Editing an antibody Fv against a CoA-binding protein

The target is a CoA-binding protein from the Nitrospinae/Tectomicrobia group of bacteria, and the sequence used here may be a single domain of it. The binding site combines helical surfaces from the beginning, middle and end of the chain with neighbouring loops and the C-terminal tail.

Target sequence: MNPSERRLAEILANARTIAVVGLSDDPGRASHRIAAYLQAAGYRILPVNPEVPEALGEKSFRSLEEIAGPVDIVDVFRRPALIPPVAEDFLRMKARPPVFWMQKGIAHPESARRLEAAGAEVVQDLCIKTAHRLLLAGQPSG

The binder is an antibody Fv, made of a heavy variable domain (VH) and a light variable domain (VL).

Starting design: VH: QVQLQQSGAELVKPGASVKISCKASGYTFTNYWMNWVKQRPGKGLEWIGQINPGDGETNYNGKFKGKATLTADKSSSTAYMQFSSLTSEDSAVYFCARNLGPFHPAMGYWGQGTTLTVSS VL: DIQMTQTTSSLSASLGDRVSISCRASQDLIVVLNWYQQKPDGTVKLLIHYTKNLASGVPSRFSGSGFGTDYSLTITNLEQEDIATYFCQQTFKLPWTFGAGTKLEIK

Backbone model:
């Protein structure tokens, strides 16, 4: 089960750095648009994609393991079949992030259980932009 | 450096209109909502409304709908607030304040304030 | 509309003291509560956003806490420049609303 709305709000409000796995350099792609939103919301974005040298003005890492500094959220844009290798990269990170976040349409319960057993909070099948808009960016009246 | 420079103090008669300006510099004007806030003497702060200079979208506090009109001029990077049918209740200091981020509604940067006095 | 209540309108303390200022919301804000400082000359600055995140340049002697409807701002090691009025504000749901403010004076 995903964390509660209160816990999701705490995660997003306290985070500073988000690594985005599968971040495209094509502005027309969902991964790029969502990462751009997060960057505009004030997060430092670390692109993670071996096929992309740079995105959103940030140099890309080929894998999560290359990131030496702290990361608060790993936000994943990979098809479910590709989640297990991303989860393994996450577990091997030197500064283990507290949160593994699978975007809308992406869920892998086996990997989620493994990551939770290792102490991570896991979000599945939820758009991080939608969560941020609903919880932190201010709701309209009425 | 983000700066918000407001127009000078205004002394007006009841029933008149006034337009207060807020000139922005040091950032991309069209990327951030601009808020307007009222402070009566010895009172707290009251949010009037906000404008997105990129597309002209506005949100108003219902108390100020029909009283205040928010506009923005992209070419001069200036936000405006116009009041009509002024009364003594409108005597206050008025601030413009920019959102902290494009999607972060905390008011991160404030103008110096414009004193409006409505006196017969 | 969400009402914000600061029951203490003024507060006196000594240099070096620890003070706390309370703020209550009429509805659950989750954590979407900001704090502002207004100096005697009228200038306003953001101190804290999302309950406990310090704005740029704000000294670490300022801290925020709370969740839901109950929030506080704590100032430790009180300094002369902390003479100001402190306002809480919710940005959870439009229209944005402020508390009435708490004026801090140094004895």

Residues are numbered sequentially along each chain, not by an antibody scheme. Binder residues carry the label VH or VL, and unlabelled residues belong to the target. All structures and binding effects described here are computed, not measured. Each step makes one edit to the baseline, the best design so far.

Step 1 makes the edit VL L94->H in CDR-L3. The leucine rests against P140 and S141 in the target's tail and shares a backbone hydrogen bond with Q139. Against the target, the histidine form is predicted to perform far worse than the baseline. No reliable pose emerges, so its contacts cannot be described. A flat, polar ring may be a poor substitute for a branched hydrocarbon beside proline. The leucine stays.

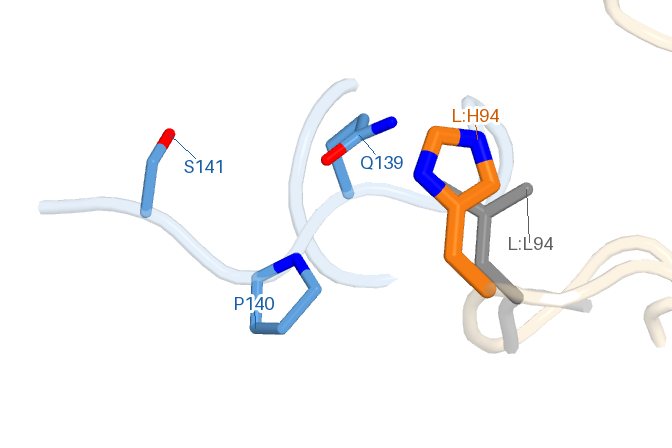
VL L94->H beside Q139, P140 and S141, with the old side chain in gray, the new one in orange and target residues in blue. In every panel, a dashed line is a polar contact in that particular model; the text counts only contacts that most of the models share.

Step 2 turns to CDR-H3 with VH G101->A. The glycine makes no consistent contact with the target. The computed result for this variant is a gain in affinity. The alanine only grazes A40, A41 and G42, but VH F103 acquires a backbone hydrogen bond to A40. Meanwhile, VH P105 loses its packing on A137, VL I30 on R6, and VL K93 on Q139. Alanine allows fewer backbone conformations than glycine, so it may steady the loop against the helix end. The edit joins the baseline.

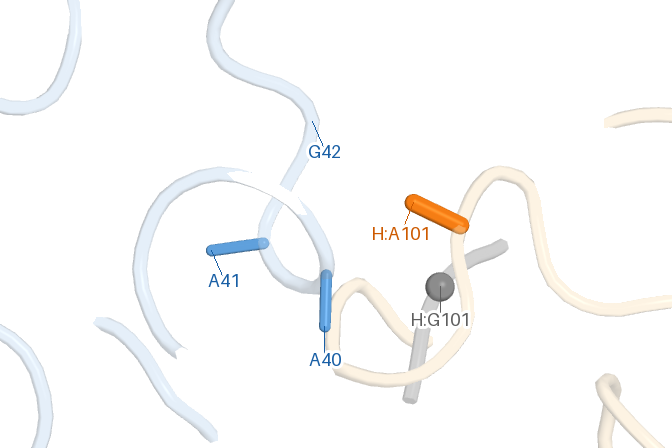
VH G101->A with A40, A41 and G42.

Step 3 changes the next residue, VH P102->I, where the proline packs against A40. The complex bearing this edit is predicted to be tighter than the baseline complex. Isoleucine keeps the packing and adds a backbone hydrogen bond to A40. Elsewhere, VH P105 and VL K93 recover their contacts, and VL V31 packs on A9. Proline has no amide hydrogen to donate, so replacing it plausibly frees the backbone to bond while retaining a nonpolar side chain. This edit is also carried forward.

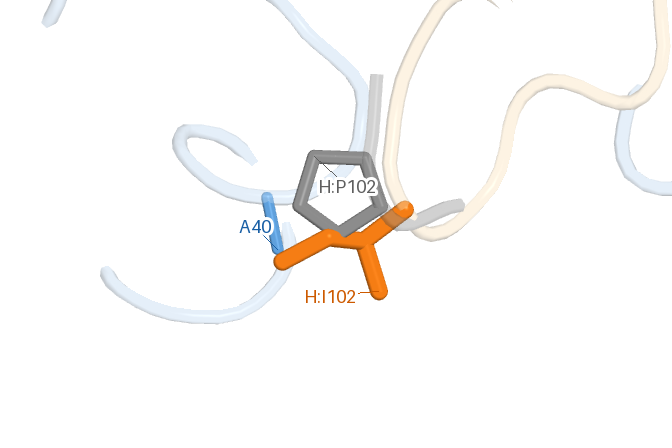
VH P102->I with A40.

Step 4 tests VL L94->F, again replacing the leucine that contacts Q139, P140 and S141. Compared with the baseline, the edit is predicted to reduce affinity. The phenylalanine packs on P140 alone, the hydrogen bond to Q139 disappears, and the pose shifts. VH P105 and VL V31 lose their packing on A137 and A9, and VL Y50 loses a hydrogen bond to the L136 backbone. Since phenylalanine is hydrophobic too, shape is the likelier problem. The baseline is unchanged.

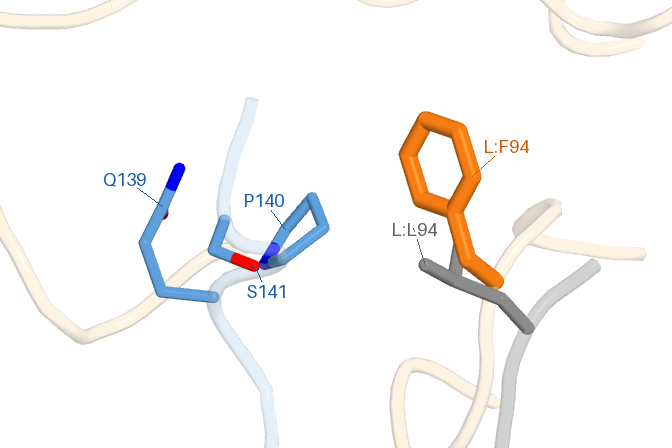
VL L94->F with Q139, P140 and S141.

Step 5 introduces VL V32->P in CDR-L1, where the valine lies against L136. Grafting it onto the baseline leaves the predicted grip on the target about the same. Proline still packs on L136, and VL V31 now does too. R6 gains a salt bridge with VL D28 and a hydrogen bond with the VL I30 backbone. However, VH A101 loses packing on A41, and VH F103 loses its hydrogen bond to A40. The gains and losses may cancel, and the valine is retained.

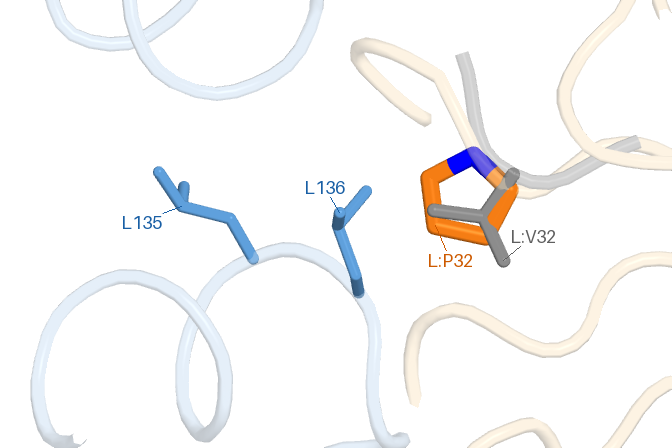
VL V32->P with L135 and L136.

Step 6 makes the edit VL K52->Y in CDR-L2. The lysine just brushes N14. The tyrosine form is predicted to perform on a par with the baseline. Its ring lies against E10, A13 and N14, while VL I30 gains contact with L135, and VL V31 with A13 and L136. In exchange, VH P105 leaves A137, and the hydrogen bonds from VL Y50 to L136 and from VL L94 to Q139 are lost. Extra packing seems only to offset what is given up near the tail, and the edit is not adopted.

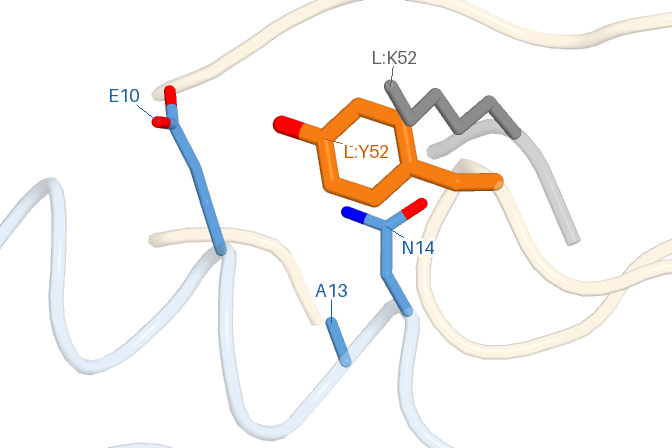
VL K52->Y with E10, A13 and N14.

Step 7 tries VL V32->L, lengthening the side chain that touches L136. For this variant, the prediction is a large loss in affinity. Leucine still packs on L136, and the contacts do not explain the drop. Since the compact proline is tolerated here, there may simply be too little room for a longer side chain. The valine stays.

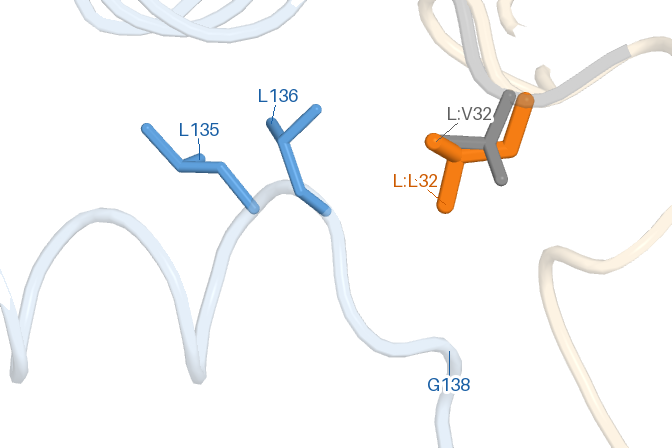
VL V32->L with L135, L136 and G138.

Step 8 reverses a charge in CDR-L3 with VL K93->E. The lysine packs against Q139. The modelled complex with this edit is looser than the baseline complex. Glutamate finds no lasting contact, VL F92 and VL L94 both lose their backbone hydrogen bonds to Q139, and VL F92 stops packing on it. Q139 instead meets VH W33 and hydrogen-bonds to VH Q50. The lysine's long chain probably helps hold Q139 along CDR-L3, and the new VH contacts do not appear to compensate. The edit is dropped.

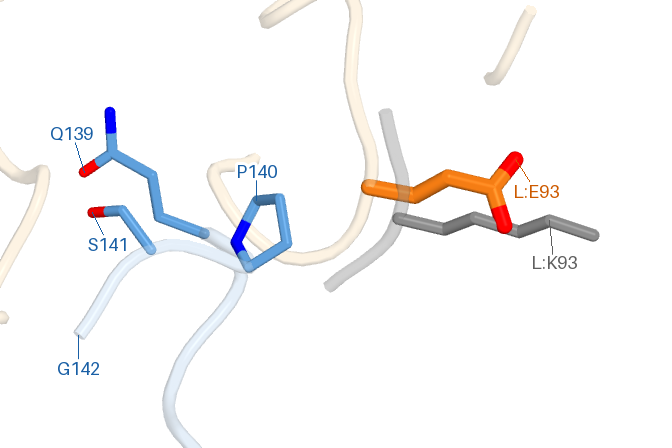
VL K93->E with Q139, P140, S141 and G142.

Step 9 makes the edit VH H104->Y in CDR-H3, where the histidine only grazes A41. Relative to the baseline, it is predicted to reduce affinity sharply. The tyrosine makes only glancing contact with A13 and A41, and the neighbouring VH F103 loses its hydrogen bond to A40. The larger ring may disturb the loop, although these small changes hardly account for so large an effect. The histidine is kept.

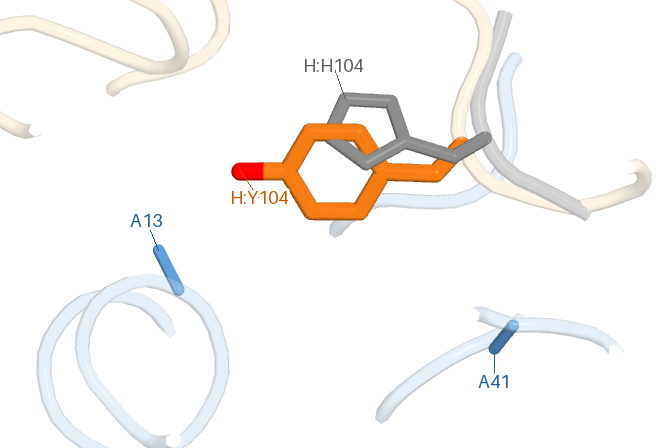
VH H104->Y with A13 and A41.

Step 10 tests VH F103->H. The phenylalanine packs against Y37, A40 and A41 and has a backbone hydrogen bond to A40. Adding this edit to the baseline improves the predicted grip on the target. Histidine makes the same contacts, so they do not reveal the reason. A smaller, more polar ring may sit more comfortably on this patch while still offering a flat face for packing. The edit enters the baseline.

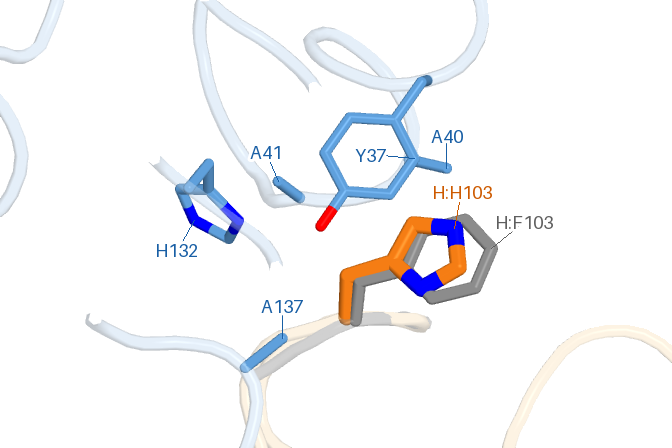
VH F103->H with Y37, A40, A41, H132 and A137.

Step 11 introduces VL L94->Y, replacing the leucine that packs on P140 and S141 and bonds to Q139. The tyrosine form is expected to bind less well than the baseline. It keeps the hydrogen bond and packs on Q139 and P140, but not S141, while VL F92 and VL K93 lose their packing on Q139. Three different rings have now fared worse than leucine, which suggests that the tail fits a branched aliphatic side chain better. The baseline stands.

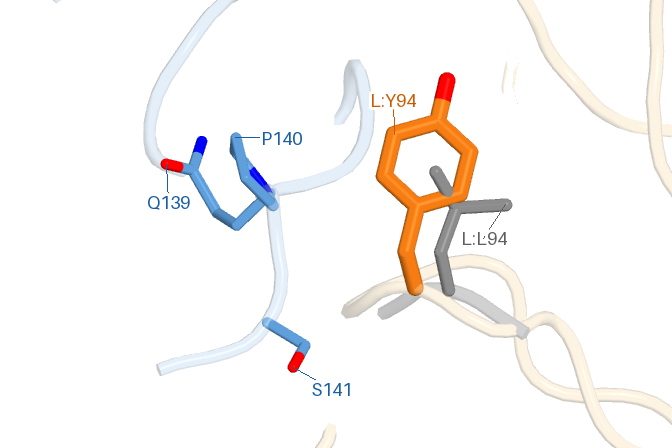
VL L94->Y with Q139, P140 and S141.

Step 12 makes the edit VL F92->D in CDR-L3. The phenylalanine packs on Q139 and shares a backbone hydrogen bond with it. The computed outcome is a large loss in affinity. The variant yields no trustworthy pose, so any explanation is tentative. Aspartate removes a broad nonpolar surface and may put a charge where shedding water is costly. The phenylalanine remains.

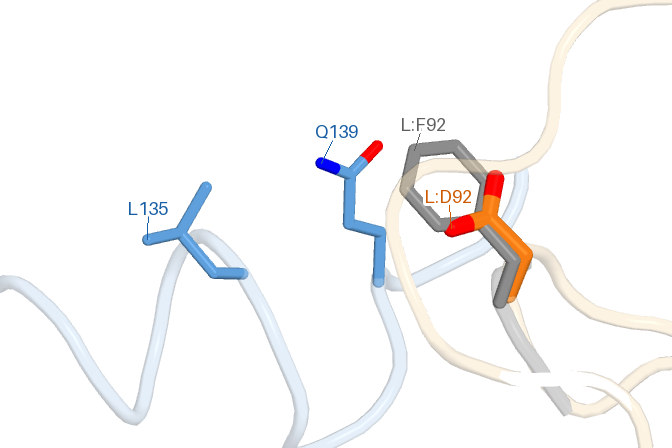
VL F92->D laid onto the baseline's pose, with L135 and Q139.

Step 13 shortens a CDR-L1 side chain with VL I30->V. The isoleucine lightly touches E5, R6, A9 and L135. The resulting complex is predicted to be about as tight as the baseline complex. Valine grazes only R6 and A9, so the missing carbon probably contributes little at this edge of the interface. The edit is not carried forward.

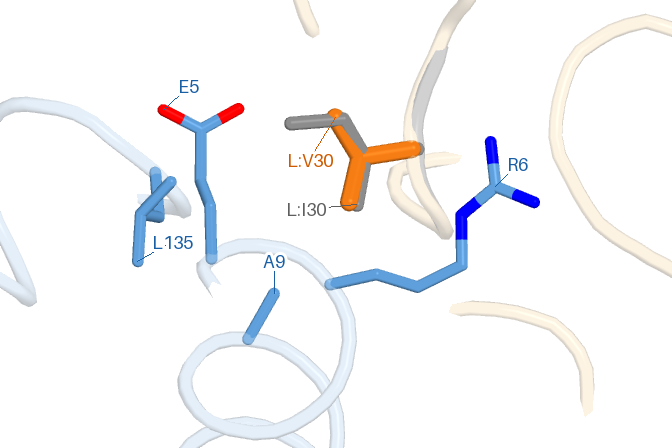
VL I30->V with E5, R6, A9 and L135.

Step 14 tests VH P105->Y in CDR-H3, where the proline rests on A137. Compared with the baseline, the edit is predicted to lower affinity. The tyrosine packs on G138 and P140 instead. VL F92 and VL K93 lose their packing on Q139, and VL L94 loses its hydrogen bond to that residue. The bulky ring probably nudges the tail out of its place along CDR-L3. The proline is kept.

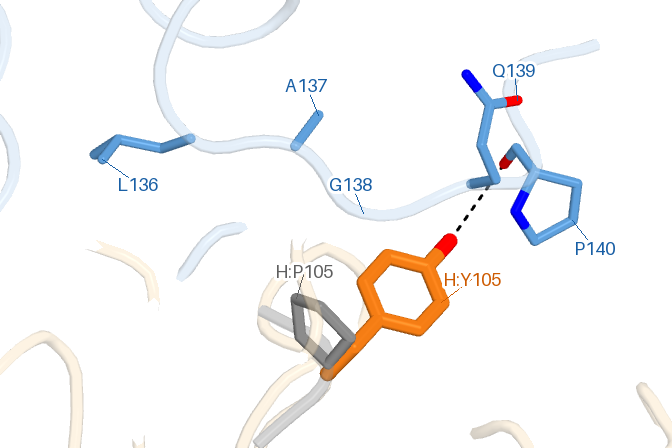
VH P105->Y with L136, A137, G138, Q139 and P140.

The best design overall carries VH G101->A, VH P102->I and VH F103->H, with VL unchanged. It is predicted to bind far better than the starting design, and its interface is modelled with confidence.

Final design: VH: QVQLQQSGAELVKPGASVKISCKASGYTFTNYWMNWVKQRPGKGLEWIGQINPGDGETNYNGKFKGKATLTADKSSSTAYMQFSSLTSEDSAVYFCARNLAIHHPAMGYWGQGTTLTVSS VL: DIQMTQTTSSLSASLGDRVSISCRASQDLIVVLNWYQQKPDGTVKLLIHYTKNLASGVPSRFSGSGFGTDYSLTITNLEQEDIATYFCQQTFKLPWTFGAGTKLEIK

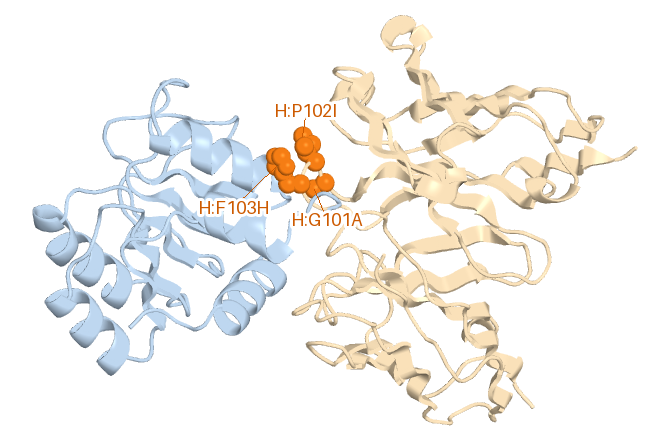
The whole final complex, with the target in pale blue, the binder in pale orange and the side chains that differ from the start as orange spheres.

On the helix bearing Y37, A40 and A41, the predictions favor a CDR-H3 that combines close packing with backbone hydrogen bonds to A40. This means a small alanine at VH 101, a nonpolar residue with a free backbone amide at VH 102, and histidine over phenylalanine at VH 103. They also favor keeping VH H104 and VH P105, and avoiding tyrosine at either position.

Along the tail, they favor a CDR-L3 that holds Q139 through the backbones of VL F92 and VL L94, with VL W96 against G138. The preferred side chains are an aromatic at VL 92, lysine at VL 93 and leucine at VL 94. Acidic residues at VL 92 or 93 and aromatic rings at VL 94 are best avoided.

Between these regions, L136 is best met by a compact residue at VL 32, valine or proline but not leucine. VL Y50, VL N53, VL V31 and VL F67 complete the modelled interface around L136, A13, N14, A9 and R6, although their preferences are untested. VL 30 and VL 52 tolerate the edits tried, and added contacts there need not raise predicted affinity if others are lost in exchange.